The target is an acetyltransferase of the GNAT family from Bacillota.

Target sequence: MNIIVKPMVSDNEKKGKAYVHWKSWHEAYEKLVSKSYLDKLTLQKCEEWAFEWPENTYVAIDNGNVIGFMCCFGHGEEEPDAGEINAIYVLSEYYGTGVAQKLMDTALEELKKYSRKELWVLKDNPRAIAFYKKYGFHEDGTEKYLKSLEDTEIRMIME

Starting minibinder sequence: MMSLEDLAEELAMTPADSEEFDRLLKQAVEQAKAENKLYALMRQFKRYSELAPGDDPVDQSRKFKKAAAAGLKERIENGEDTSFMKFLEKYL

Folding the sequences together gives this model.
């Protein structure tokens, strides 16, 4: 297995990211969000998103196939000390293979200038929470109920 | 009173070509300006638009495309998304 992590650039990479986005939500969030929501999250919508907002995205590639992605960015001049990991997703057949770790390592390198790194994760997703805790993230007590998902997110931070 | 996060979510769930969207966006921009959180508004709106297809996934695509189109003249640099700020220019 030869995994490469790189900035998302080509149309093929954008389509691959969209597939991982779509597939991961249907795999990982089946029990966490409504079927009605998941049915509306189509591959076409994910492709539209990937092509309209390609910035700040990294793809993990195995033999030319996109099998994971990560999005991260700084909070801008208003919060110059904070960066955010917006997304990390990996196809389920690559769980436990080190791909999520490679994506996280890349995100932390990109965000190394920020003294605070933030992310949001569904409260009812203990696997993801455990993964982030291994990297040094901890919950800061902030929550947000998401009307669209009918579920609650928690903020985790690393300082 | 609605938090900026709640306003961003309401915007993401509101049809982008409606008078309600324009009213909410003006309200959200004014509040974000007063709180020095314009980038936070952009981040939250973009995130909620991606996470909240609502009852009309086509409408979410329109909101996303409207935001992207408003920022077409500006490119993201250094990990910051300045295109949405340019879109908000008419409200600042």
């Amino acid at each position: 297995m030869n995994i490469i992590v790189k900035p998302m650039v080509s149309d093929n990479e954008k389509k691959g990211k969209a597939y991982v986005h779509w597939k991961s939500w249907h795999e990982a969030y089946e029990k966490l969000v409504s079927k009605s929501y998941l049915d509306k999250l189509t591959l076409q919508k994910c492709e539209e998103w990937a092509f309209e907002w390609p910035e700040n995205t990294y793809v993990a590639i195995d033999n030319g196939n996109v099998i994971g992605f990560m999005c991260c960015f700084g909070h801008g001049e208003e919060e110059p000390d904070a960066g955010e990991i917006n997304a990390i997703y990996v196809l389920s057949e690559y769980y436990g293979t080190g791909v999520a770790q490679k994506l996280m390592d890349t995100a932390l390198e990109e965000l190394k200038k920020y003294s605070r790194k933030e992310l949001w994760v569904l409260k009812d997703n203990p696997r993801a929470i455990a993964f982030y805790k291994k990297y040094g993230f901890h919950e800061d007590g902030t929550e947000k109920y998401l009307k669209s998902l009918e579920d609650t997110e928690i903020r985790m931070i690393m300082e | 009173m609605m938090s900026l996060e709640d306003l961003a979510e309401e915007l993401a769930m509101t049809p982008a070509d409606s008078e309600e969207f324009d009213r909410l966006l003006k309200q959200a921009v004014e509040q974000a300006k007063a709180e020095n959180k314009l980038y936070a508004l952009m981040r939250q709106f973009k995130r909620y638009s991606e996470l909240a297809p609502g009852d009309d996934p086509v409408d979410q695509s329109r909101k996303f495309k409207k935001a992207a189109a408003a920022g077409l003249k500006e490119r993201i640099e250094n990990g910051e998304d300045t295109s949405f700020m340019k879109f908000l220019e008419k409200y600042l």

Every structure here is modeled, and every verdict on binding is a prediction from a computed interface score rather than a measurement.

The first candidate changes the binder's lysine 65 to alanine, and predicted binding is far weaker. Lys65, in helix 4, only grazes the target's Glu52, yet with alanine the binder has no reliable placement. Losing a positive charge near that glutamate may matter, though so faint a contact hardly explains the size of the drop.

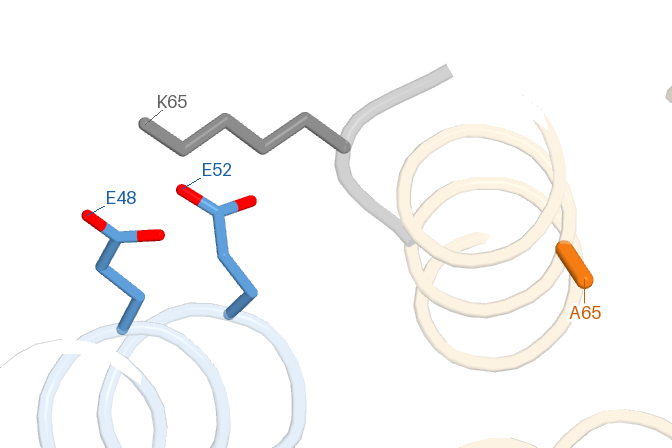
Lysine 65 to alanine near the target's Glu48 and Glu52, with the old side chain gray, the new one orange and target residues blue. Each close-up shows one of several predicted models, with close polar atoms joined by dashes; a bond that most other predictions lack is treated as absent in the text.

Changing phenylalanine 64 to asparagine, also in helix 4, brings a large predicted loss. The phenylalanine rests against the target's Trp53, while the variant's position is uncertain. A small polar amide is probably a poor substitute for an aromatic ring against tryptophan.

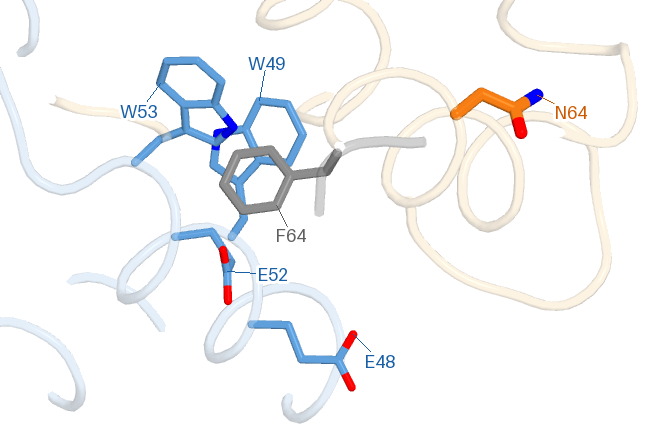
Phenylalanine 64 to asparagine beside the target's Glu48, Trp49, Glu52 and Trp53.

In helix 1, glutamate 9 to asparagine is far inferior by the score. Glu9 forms a salt bridge with the target's Lys144, lies against Leu146 and Lys147, and hydrogen bonds to the Lys147 backbone. Shorter and uncharged, asparagine likely cannot do all these jobs, and no dependable complex emerges.

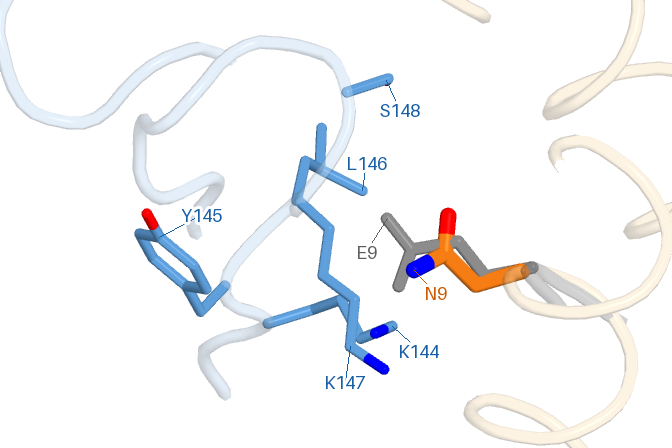
Glutamate 9 to asparagine alongside the target's Lys144 through Ser148.

Turning lysine 46 to glutamate in helix 3 is predicted to diminish binding sharply. Lys46 leans on the target's Trp53, presumably through its hydrocarbon stem. The variant cannot be placed with confidence, perhaps because glutamate shortens that stem and brings a negative charge close to the aromatic ring.

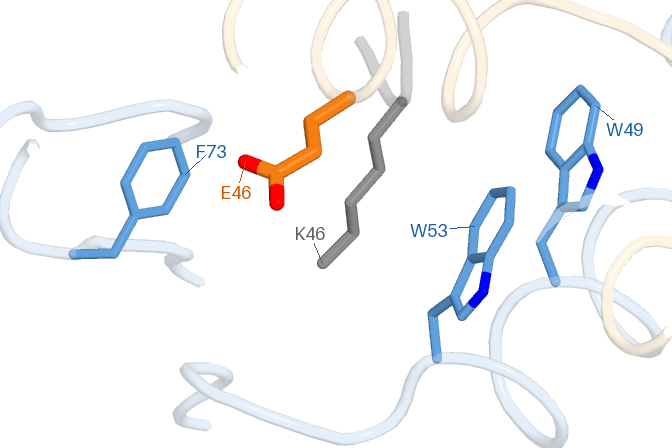
Lysine 46 to glutamate with the target's Trp49, Trp53 and Phe73.

Further along helix 3, leucine 51 to proline makes predicted binding much weaker. Leu51 touches the target's Trp25, and its backbone hydrogen bonds to the target's Tyr37. Proline has less reach and constrains the backbone, so it could disturb both contacts, but the variant's placement is too uncertain to tell.

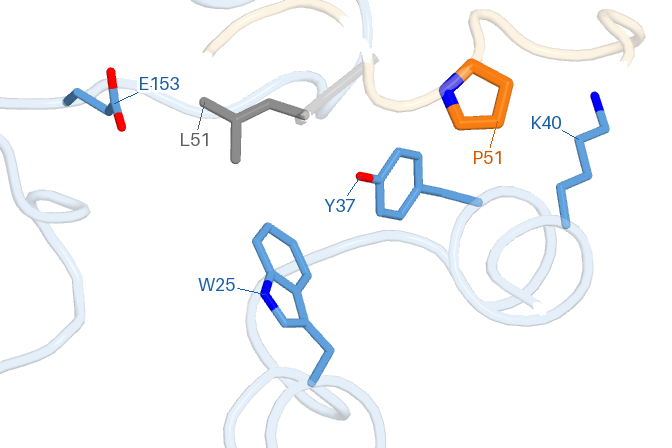
Leucine 51 to proline among the target's Trp25, Tyr37, Lys40 and Glu153.

The next candidate changes phenylalanine 64 to lysine and is inferior by the score. Lysine keeps the contact with the target's Trp53 and adds a salt bridge to Glu52, while some contacts rearrange elsewhere. Its long stem may partly stand in for the ring, which would explain a milder loss than with asparagine, but the new charge pair apparently does not cover the cost.

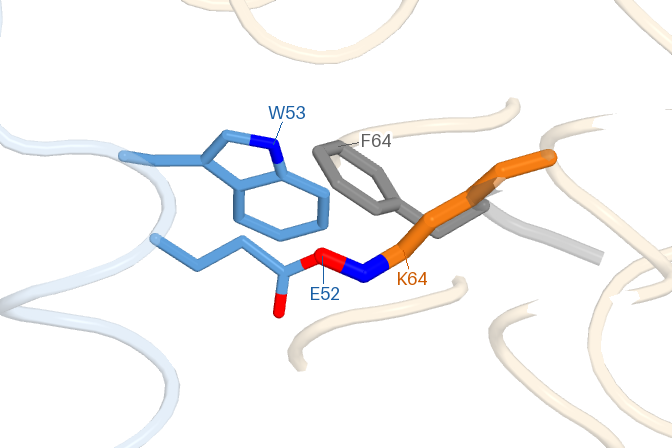
Phenylalanine 64 to lysine next to the target's Glu52 and Trp53.

Changing serine 61 to aspartate gives a large predicted loss. This helix 4 serine has no consistent target contact in the parent sequence, and the variant finds no clear binding position. One possible cause is repulsion from the target's nearby Glu48 and Glu52.

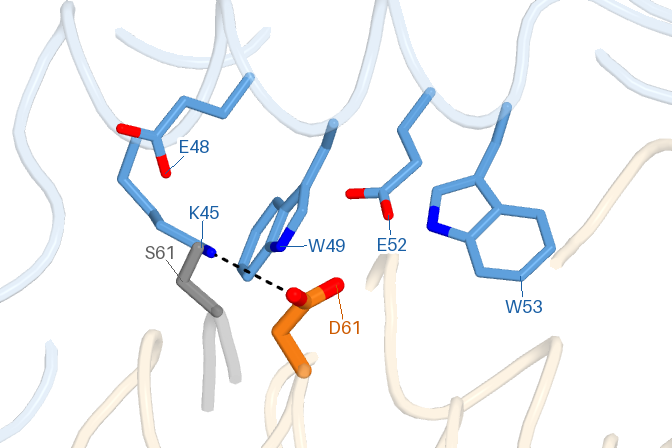
Serine 61 to aspartate with the target's Lys45, Glu48, Trp49, Glu52 and Trp53.

Back in helix 1, glutamate 10 to isoleucine is predicted to diminish binding greatly. Glu10 makes a salt bridge with the target's Lys147, which a hydrocarbon side chain cannot do, and the modeled complex becomes unreliable. Together with the result at position 9, this suggests that the target's lysines here favor acidic partners.

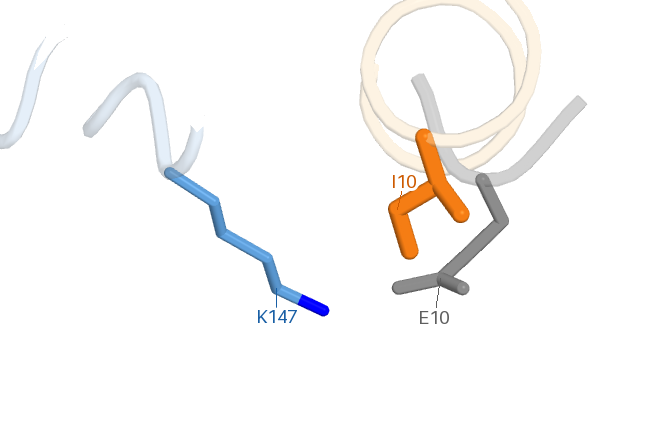
Glutamate 10 to isoleucine beside the target's Lys147.

With alanine 68 to tyrosine, in helix 4, predicted binding is far weaker. Ala68 makes no lasting contact with the target, and the variant has no trustworthy placement. The bulky ring might crowd its surroundings, but the contacts leave the result unexplained.

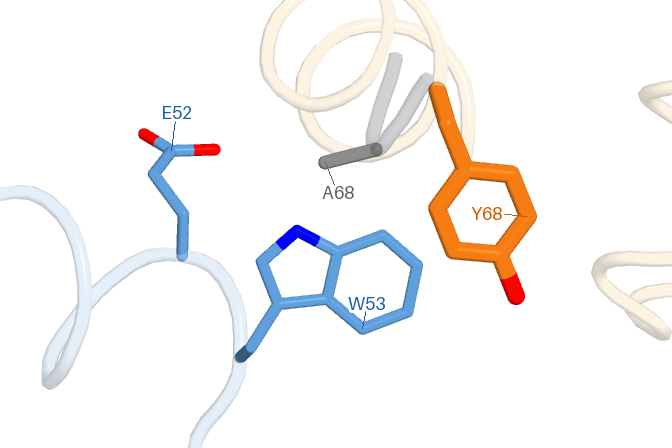
Alanine 68 to tyrosine near the target's Glu52 and Trp53.

Phenylalanine 64 to proline is far inferior by the score. The ring that meets the target's Trp53 is gone, proline may also distort helix 4, and the binder's position is left unresolved. Of the residues tried here, phenylalanine fares best and lysine next, consistent with a need for nonpolar surface that reaches the tryptophan. The starting design is still the parent sequence.

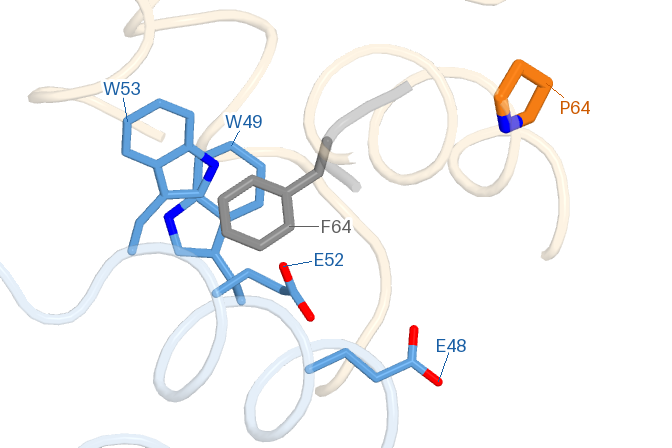
Phenylalanine 64 to proline with the target's Glu48, Trp49, Glu52 and Trp53.

Changing lysine 46 to valine brings a large predicted gain. Where lysine touches only the target's Trp53, valine nestles against both Trp49 and Trp53. A compact, uncharged side chain seems to suit this aromatic pair better than either lysine or glutamate.

The binder also shifts, so the gain may not be entirely local. Its Glu9 and Met13 now reach the target's Ser148, and its Tyr39 trades the target's Glu77 for His75. Its Arg43 gives up a salt bridge to the target's Glu79 and a hydrogen bond to the His75 backbone. This candidate becomes the parent sequence.

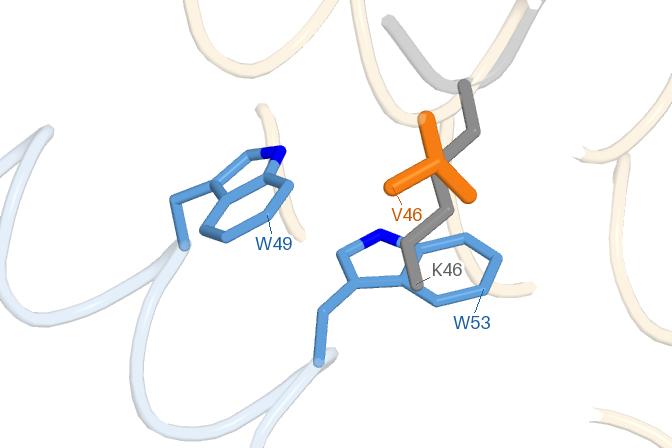
Lysine 46 to valine beside the target's Trp49 and Trp53.

In the loop after helix 3, glycine 54 to glutamate leaves predicted binding much weaker than that of the new parent sequence. Glycine just brushes the target's Lys45, whereas glutamate forms a salt bridge with it. However, the binder's Arg47, Glu50 and Pro53 lose contacts with the target's Asn86, His21 and Leu41, respectively. The loop may need glycine's backbone freedom to seat its neighbors, and Gly54 stays.

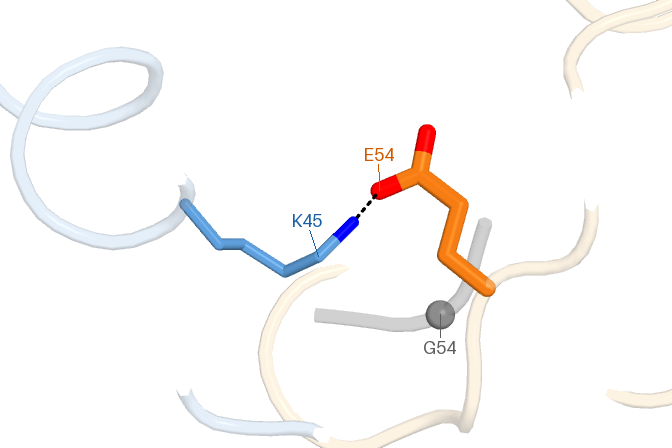
Glycine 54 to glutamate next to the target's Lys45.

Alanine 34 to lysine leaves predicted binding essentially unchanged. Neither side chain at this helix 2 position engages the target consistently, which probably explains why the added length and charge matter so little. The change is not carried forward.

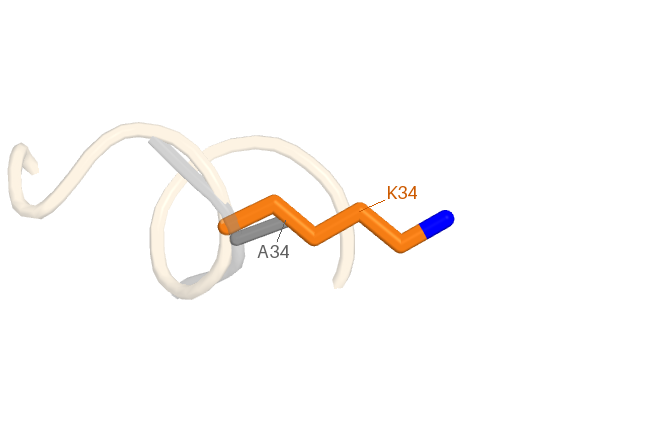
Alanine 34 to lysine, with no target residue close enough to draw.

Early in helix 4, proline 57 to valine is predicted to boost binding. Proline sits against the target's Lys45, while valine meets Trp49. The binder's Pro53 picks up both of those residues, and its Arg43 regains the hydrogen bond to the target's His75 backbone, although its Glu9, Tyr39 and Arg47 give up contacts. Fuller nonpolar coverage of Trp49 is a plausible source of the gain. The parent sequence now carries both Val46 and Val57.

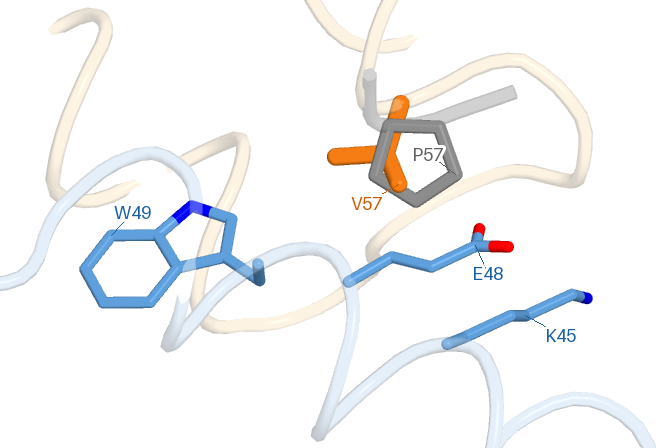
Proline 57 to valine with the target's Lys45, Glu48 and Trp49.

Tyrosine 48 to histidine, in helix 3, is about level with the parent sequence by the score. Tyrosine lies against the target's Leu146, which the smaller histidine scarcely reaches. Gains and losses elsewhere may cancel: for example, the binder's Arg47 adds a hydrogen bond to the target's Asn86, while the binder's Glu9 parts from Leu146. Tyr48 is retained.

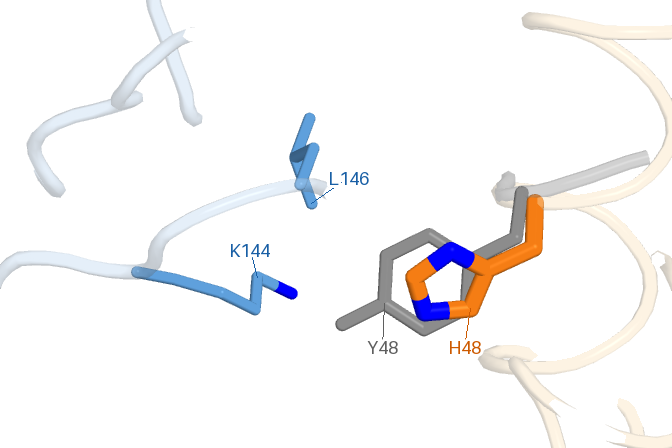
Tyrosine 48 to histidine near the target's Lys144 and Leu146.

The best design overall combines lysine 46 to valine with proline 57 to valine. It is far superior to the start by the score, and its interface is modeled with confidence.

Final sequence: MMSLEDLAEELAMTPADSEEFDRLLKQAVEQAKAENKLYALMRQFVRYSELAPGDDVVDQSRKFKKAAAAGLKERIENGEDTSFMKFLEKYL

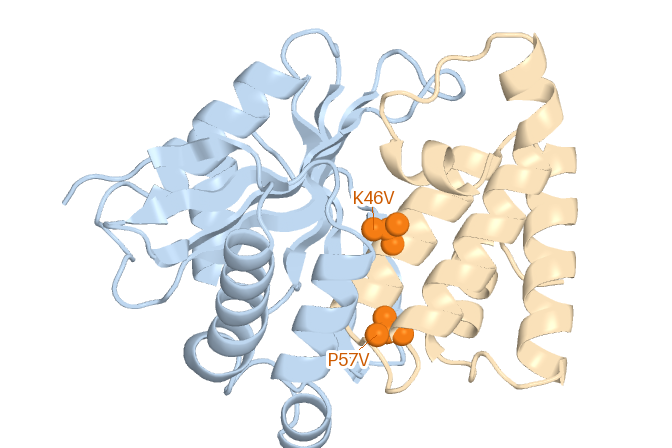
The final complex, with the target pale blue, the binder pale orange and the changed side chains, Val46 and Val57, as orange spheres.

For this target, the predictions favor nonpolar contact with Trp49 and Trp53, supplied by compact valines at binder positions 46 and 57. They also favor glutamates at binder positions 9 and 10, facing the target's Lys144 and Lys147, and leucine at 51 against the target's Trp25. The binder's Arg43 pairs with the target's Glu79 and Glu84, and its Arg47 with the target's Glu153, though no candidate tests either arginine.

In helix 4, the predictions support keeping the small, neutral Ser61 and the positive Lys65, both of which meet the target's Glu52 and Trp53 in the final model. Phenylalanine is preferred at 64 in the starting design, although it is no longer among the final model's steady contacts. Binder positions 34 and 48 each tolerate the one change tried.

The predictions disfavor charge at binder position 46, acidic side chains at 54 and 61, a bulky ring at 68, and proline at 51 or 64. They also caution against judging a change by a new salt bridge alone, since those formed at positions 54 and 64 both come with weaker predicted binding.